The target is a bacterial phosphocarrier protein.

Target sequence: MLEESIVIINKLGLHARAAGKLIETTTRFSCDITIEKDGRNVDGKSIMAMMMLAAGKGTEINIKANGEDEQDAINAIVELINNRFGEDE

Starting minibinder sequence: SQAAADELVRRTREAAEAFVAWADTPRERRFLRSDIKRFVRDMSRENPLAAEQLYALQREMNRKLDAKQ

Here is the predicted structure of the unmutated complex.
């Protein structure tokens, strides 16, 4: 199992379009993925749970991946977040 | 409280409608249908006052997904 903490940096945070891109990413991997914010754990492959997490800009989240492709999943998720989910700001 | 339940339903509808718009392929629609089903089940258990509205919302979203084919 791998864990990585990261800060949301895009202006709108984890809103509907960003959550959609995150799920497109996480569902490519076979490992279990969990996102934690403020002690609350949600399924990283559930698009509805991601939206309800309400992670805005500046929010720190902890990404947990457990399975065969856990390192690849962490790397992909970190890259997506640091690229502001592909948003200009 | 009933106010909290109403707010949960409102936020859930907003999210679900956005993701119905997102789901353009058969795979995405199947994924969303399954995800909404699990989410509504879990939220209804945790928020009984919202359950009736959440299940109604699920049925509405399924009709919208069916219409996108």

All structures and binding outcomes here are computed predictions, and none has been measured.

Trial 1 makes F31->V in the binder's second helix. Modelled in complex with the target, the variant is seemingly a weaker binder than the starting design. Neither sequence is placed reliably on the target, so contacts cannot explain the difference. The starting design remains the parent, the best design so far and the base for the next mutation.

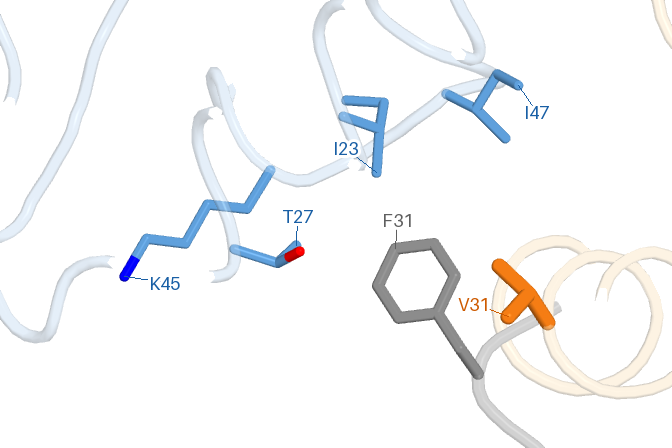
F31->V near target I23, T27, K45 and I47, with the old side chain in gray, the new one in orange and target residues in blue. Throughout, dashed lines are the polar contacts of just the one model drawn; the text counts only contacts that most of the models share.

Trial 2 makes L8->F in the binder's first helix. Per the model, this probably enhances recognition of the target. The binder now takes up a defined position, with F8 resting against target M52. An aromatic ring offers a broad surface to a flexible methionine, which may help anchor this end of the helix. F8 is carried forward.

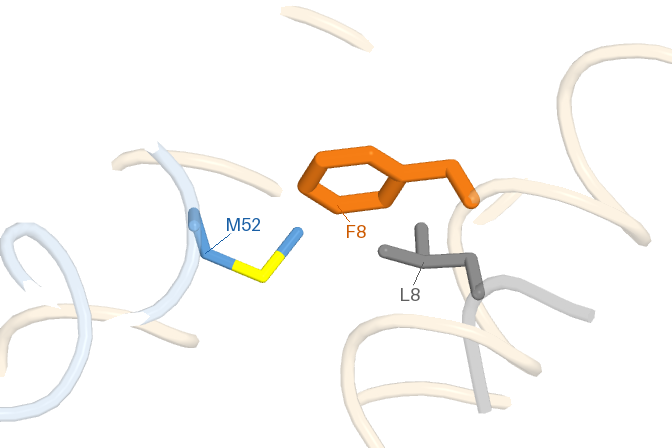
L8->F beside target M52.

Trial 3 makes D35->L in the second helix. Taken on its own, it appears to disfavor binding in the prediction. In the parent, D35 hydrogen-bonds to target S46 and to the backbone of target I47 and M48, and sits closely against these residues. Leucine is similar in size but cannot accept hydrogen bonds, which may be why the variant has no dependable placement. D35 stays.

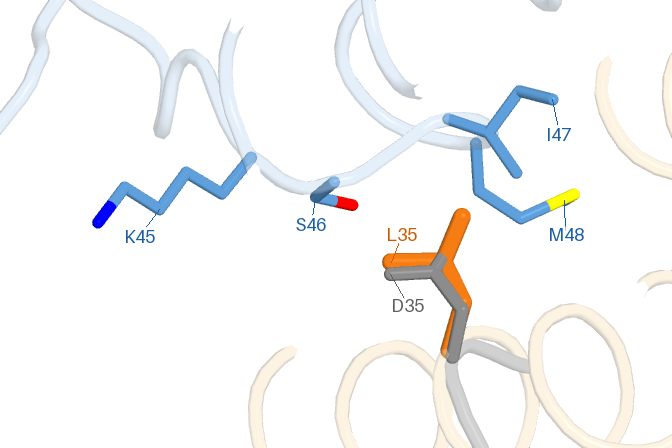
D35->L, laid onto the parent's pose, with target K45, S46, I47 and M48.

Trial 4 makes D35->Q. In the model, the variant looks like a far worse binder than the parent, and its docking becomes uncertain. Glutamine can form hydrogen bonds, but it is longer than aspartate and uncharged. Target S46 leads into a helix, where exposed backbone NH groups would suit a short carboxylate, so polarity alone is probably not enough.

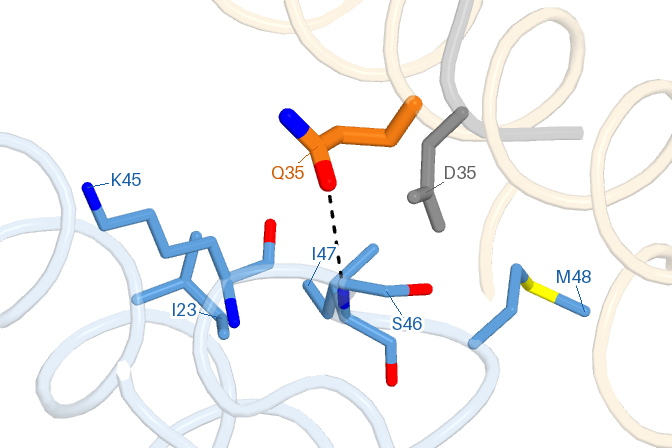
D35->Q with target I23, K45, S46, I47 and M48.

Trial 5 makes D35->A. The modelled variant is seemingly a much weaker binder. Alanine has nothing to offer target S46 or the adjoining backbone as a hydrogen-bond partner, and no clear binding mode emerges. Since so small a residue is unlikely to clash, the missing carboxylate is the likely cause.

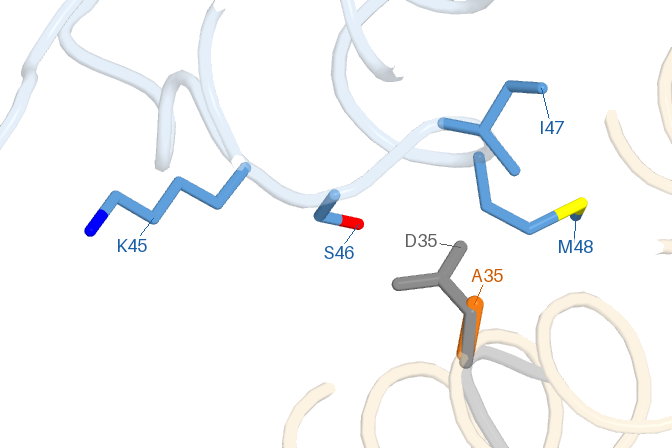
D35->A, superimposed on the parent's pose, with target K45, S46, I47 and M48.

Trial 6 makes F19->W in the first helix. Per the model, it probably impairs recognition. Binder F19 lies against a nonpolar patch formed by target A16, A19, I47 and M51, whereas the W19 variant cannot be positioned with confidence. The larger indole may fit this patch poorly. The parent keeps F19.

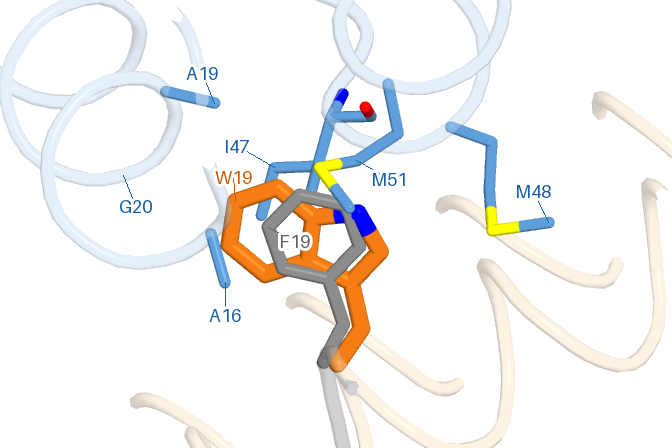
F19->W among target A16, A19, G20, I47, M48 and M51.

Trial 7 makes A18->W, one position earlier. By itself, this mutation is predicted to disfavor binding. Binder A18 only grazes target A16 and M51, and with tryptophan the complex is no longer well defined. A light contact need not mean spare room, and a bulky ring here may hold the surfaces apart.

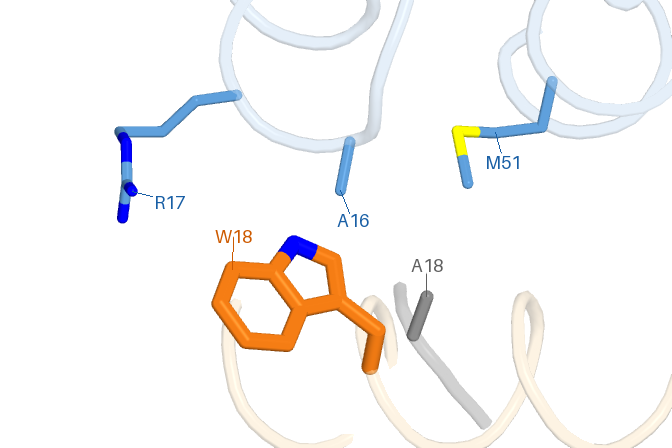
A18->W near target A16, R17 and M51.

Trial 8 makes F39->G in the second helix. The computed variant looks like a much poorer binder than the parent. F39 covers target M48, A49 and M52, and without its ring the binder finds no settled position. Glycine both removes hydrophobic surface and tends to loosen helices, and either effect could contribute.

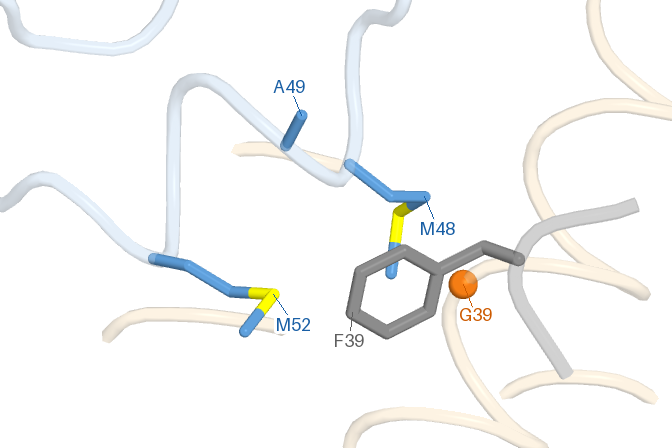
F39->G facing target M48, A49 and M52.

Trial 9 makes A16->T in the binder's first helix. Modelled with the target, this variant is seemingly a weaker binder. Binder A16 touches target M48, while the threonine variant yields no trustworthy arrangement. Threonine adds a branch and a hydroxyl at what may be a snug nonpolar contact, and it suits a helix less well than alanine.

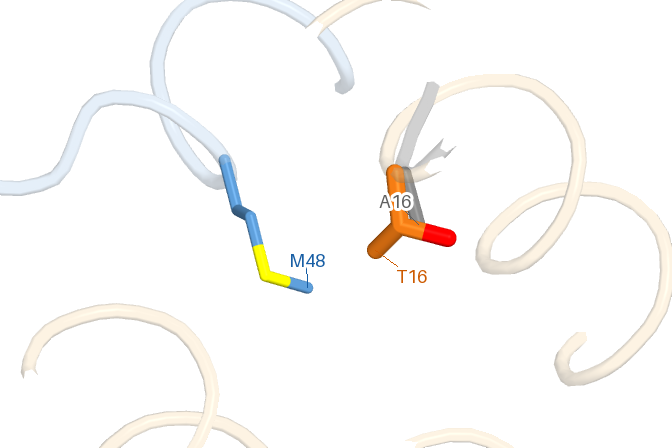
Binder A16->T beside target M48.

Trial 10 makes W22->I in the first helix. According to the model, it probably improves recognition of the target. W22 leans on target G20 and I47, whereas I22 has no consistent partner in this variant. Elsewhere, binder E28 is no longer close to target E24. The gain may come from easing that repulsion between negative charges, or from better seating without the bulky indole. I22 joins F8 in the parent.

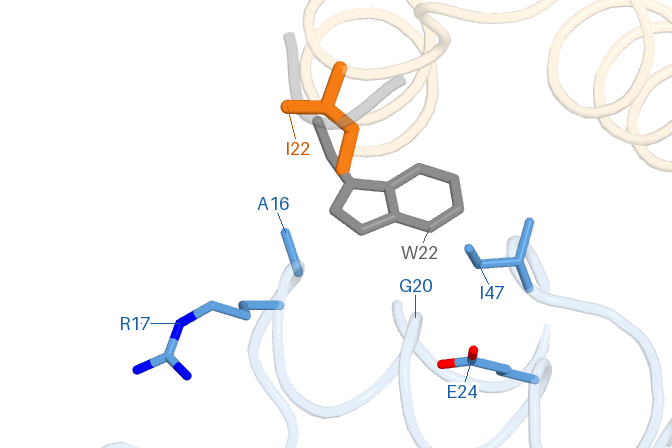
W22->I with target A16, R17, G20, E24 and I47.

Trial 11 makes F19->W again, now alongside I22. Taken on its own, the mutation appears to disfavor binding in the model. This time the variant has a defined position: W19 keeps the contacts of F19 with target I47 and M51, but trades target A16 for A19 and G20. Tryptophan loses in both backgrounds, which suggests that its extra reach does not bring a better fit.

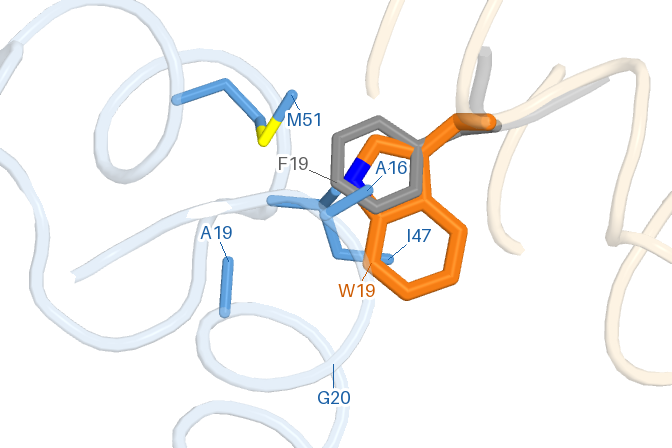
F19->W in the I22 background, with target A16, A19, G20, I47 and M51.

Trial 12 makes A16->Y on the binder. As predicted, with the target present, the variant looks like a far worse binder than the parent. The alanine's contact with target M48 gives way to an unresolved complex. Both threonine and tyrosine are larger than alanine and both lose, consistent with there being little room at this position.

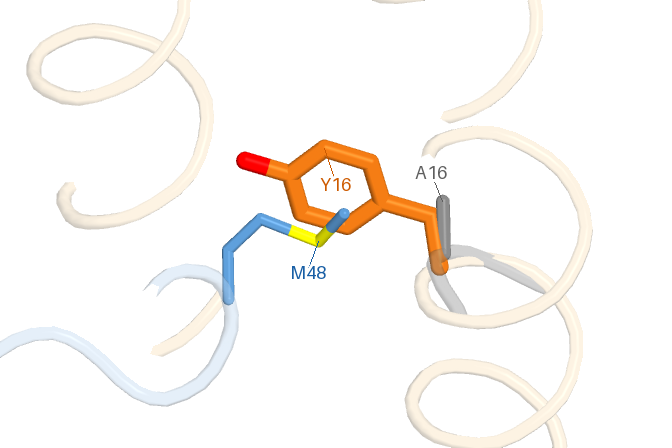
Binder A16->Y next to target M48.

Trial 13 makes F39->D. In the modelled complex, the variant is seemingly a far weaker binder. The ring that lay across target M48, A49 and M52 becomes a short, charged group, and the placement turns unreliable. Together with the glycine result, this suggests that the patch needs hydrophobic cover. Aspartate suits position 35, but would be costly to bury just one turn along the helix.

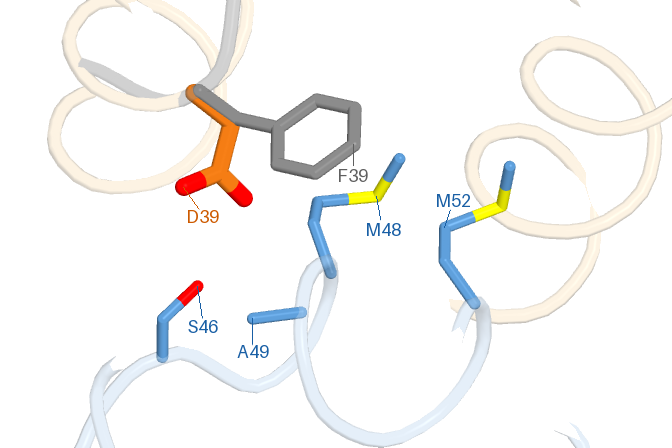
F39->D, overlaid on the parent's pose, with target S46, M48, A49 and M52.

Trial 14 makes E28->F in the second helix. Per the model, this probably enhances recognition. E28 has no lasting contact in the parent, while F28 reaches target I47, and binder F19 also picks up target M48. The ring plausibly extends the hydrophobic cover around target I47. F28 is carried forward with F8 and I22.

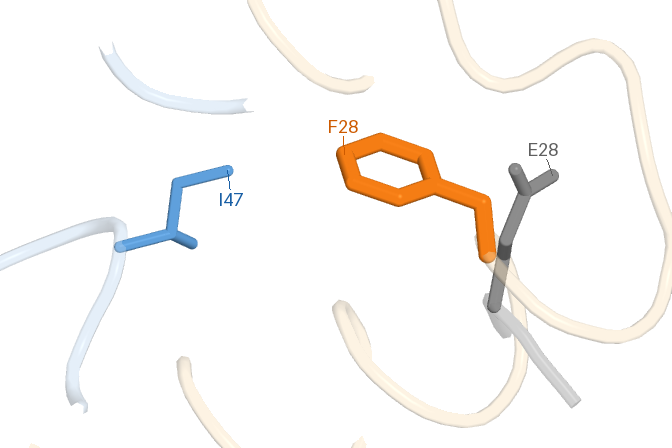
E28->F beside target I47.

Trial 15 makes F31->G. On its own, it is predicted to disfavor binding strongly. In this parent, F31 nestles against target I23 and I47, and the glycine variant has no convincing docked position. Valine also lost here, in the starting design, so a large nonpolar side chain seems useful. Both replacements are also poorer helix formers, which may add to the cost.

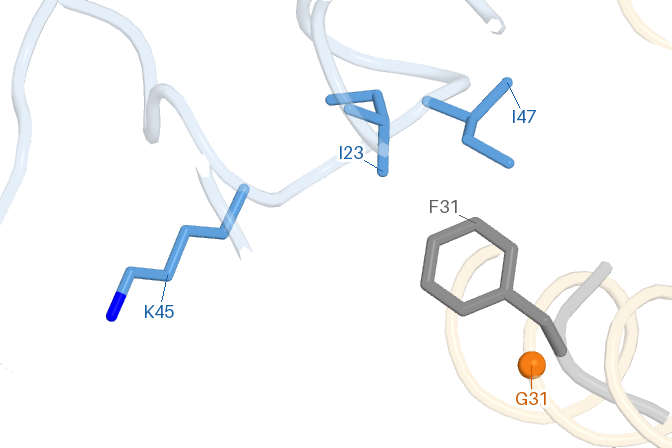
F31->G with target I23, K45 and I47.

Trial 16 makes F19->L. In the prediction, the variant looks like a far better binder than the parent. L19 retains target A16, I47 and M51 but gives up the ring's contacts with target A19 and M48, and binder F39 no longer meets target A49. Lost contacts do not by themselves explain a gain. Given the tryptophan results, a reasonable inference is that a smaller hydrophobic side chain lets the helix seat more comfortably. L19 is kept.

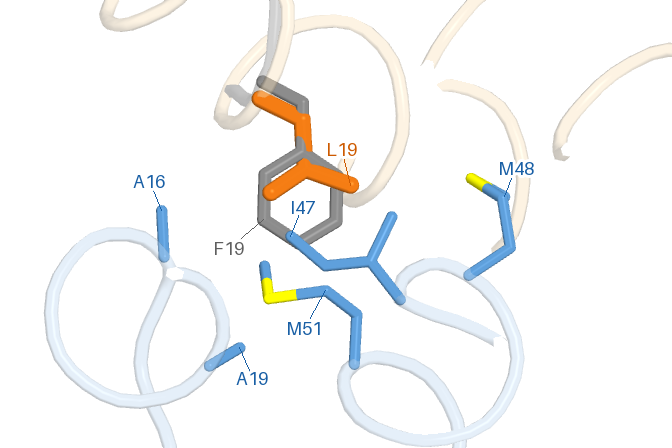
F19->L among target A16, A19, I47, M48 and M51.

Trial 17 makes F8->R. Modelled in complex with the target, this variant is seemingly a much weaker binder. F8 lies on target M52 in the parent, and with arginine the binder's position becomes doubtful. A flexible, charged side chain probably substitutes poorly for the ring. Leucine also did less well here, so aromatic shape may matter as well as hydrophobicity. F8 stays.

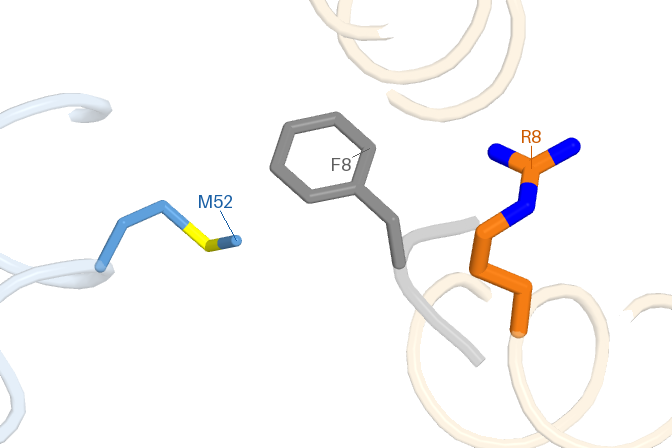
F8->R, laid onto the parent's pose, beside target M52.

The best design overall is the one from trial 16, carrying L8->F, F19->L, W22->I and E28->F. It is predicted to bind far better than the start, and its interface is modelled with confidence.

Final sequence: SQAAADEFVRRTREAAEALVAIADTPRFRRFLRSDIKRFVRDMSRENPLAAEQLYALQREMNRKLDAKQ

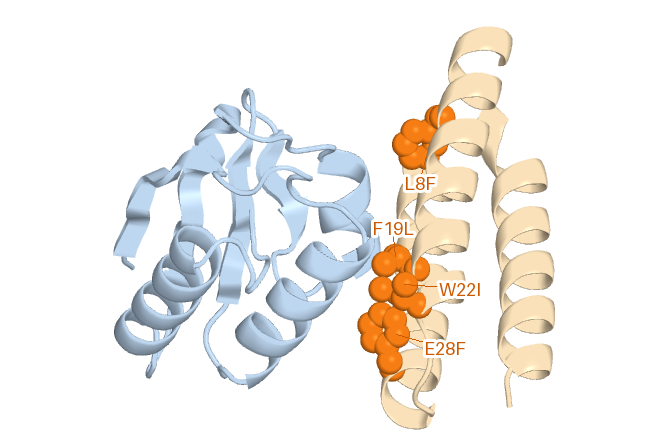
The whole final complex, with the target in pale blue, the binder in pale orange and the side chains that differ from the start as orange spheres.

The predictions favor a binder that covers target I47, M48, M51 and M52 with nonpolar side chains and supplies a precise polar anchor. That anchor is binder D35, which hydrogen-bonds to target S46 and the backbone of I47 and M48. Around it, the second helix does best with phenylalanines: F28 on target I47, F31 on target I23 and I47, and F39 on target M48 and M52.

On the binder's first helix, the predictions favor an aromatic ring at position 8 against target M52, and a small alanine at 16 against target M48. Medium aliphatic residues suit 19 and 22: in the final design, L19 meets target A16, I47 and M51, and I22 meets target A16 and R17. Binder R11 hydrogen-bonds to the backbone of target M52, and binder A15 and I36 touch target M51 and M48 respectively, though no trial tests these positions.

The changes to avoid in the binder, according to the predictions, are replacing D35, enlarging A16, putting tryptophan at 18, 19 or 22, shrinking F31 or F39, and placing a charge against the target's methionines at position 8 or 39.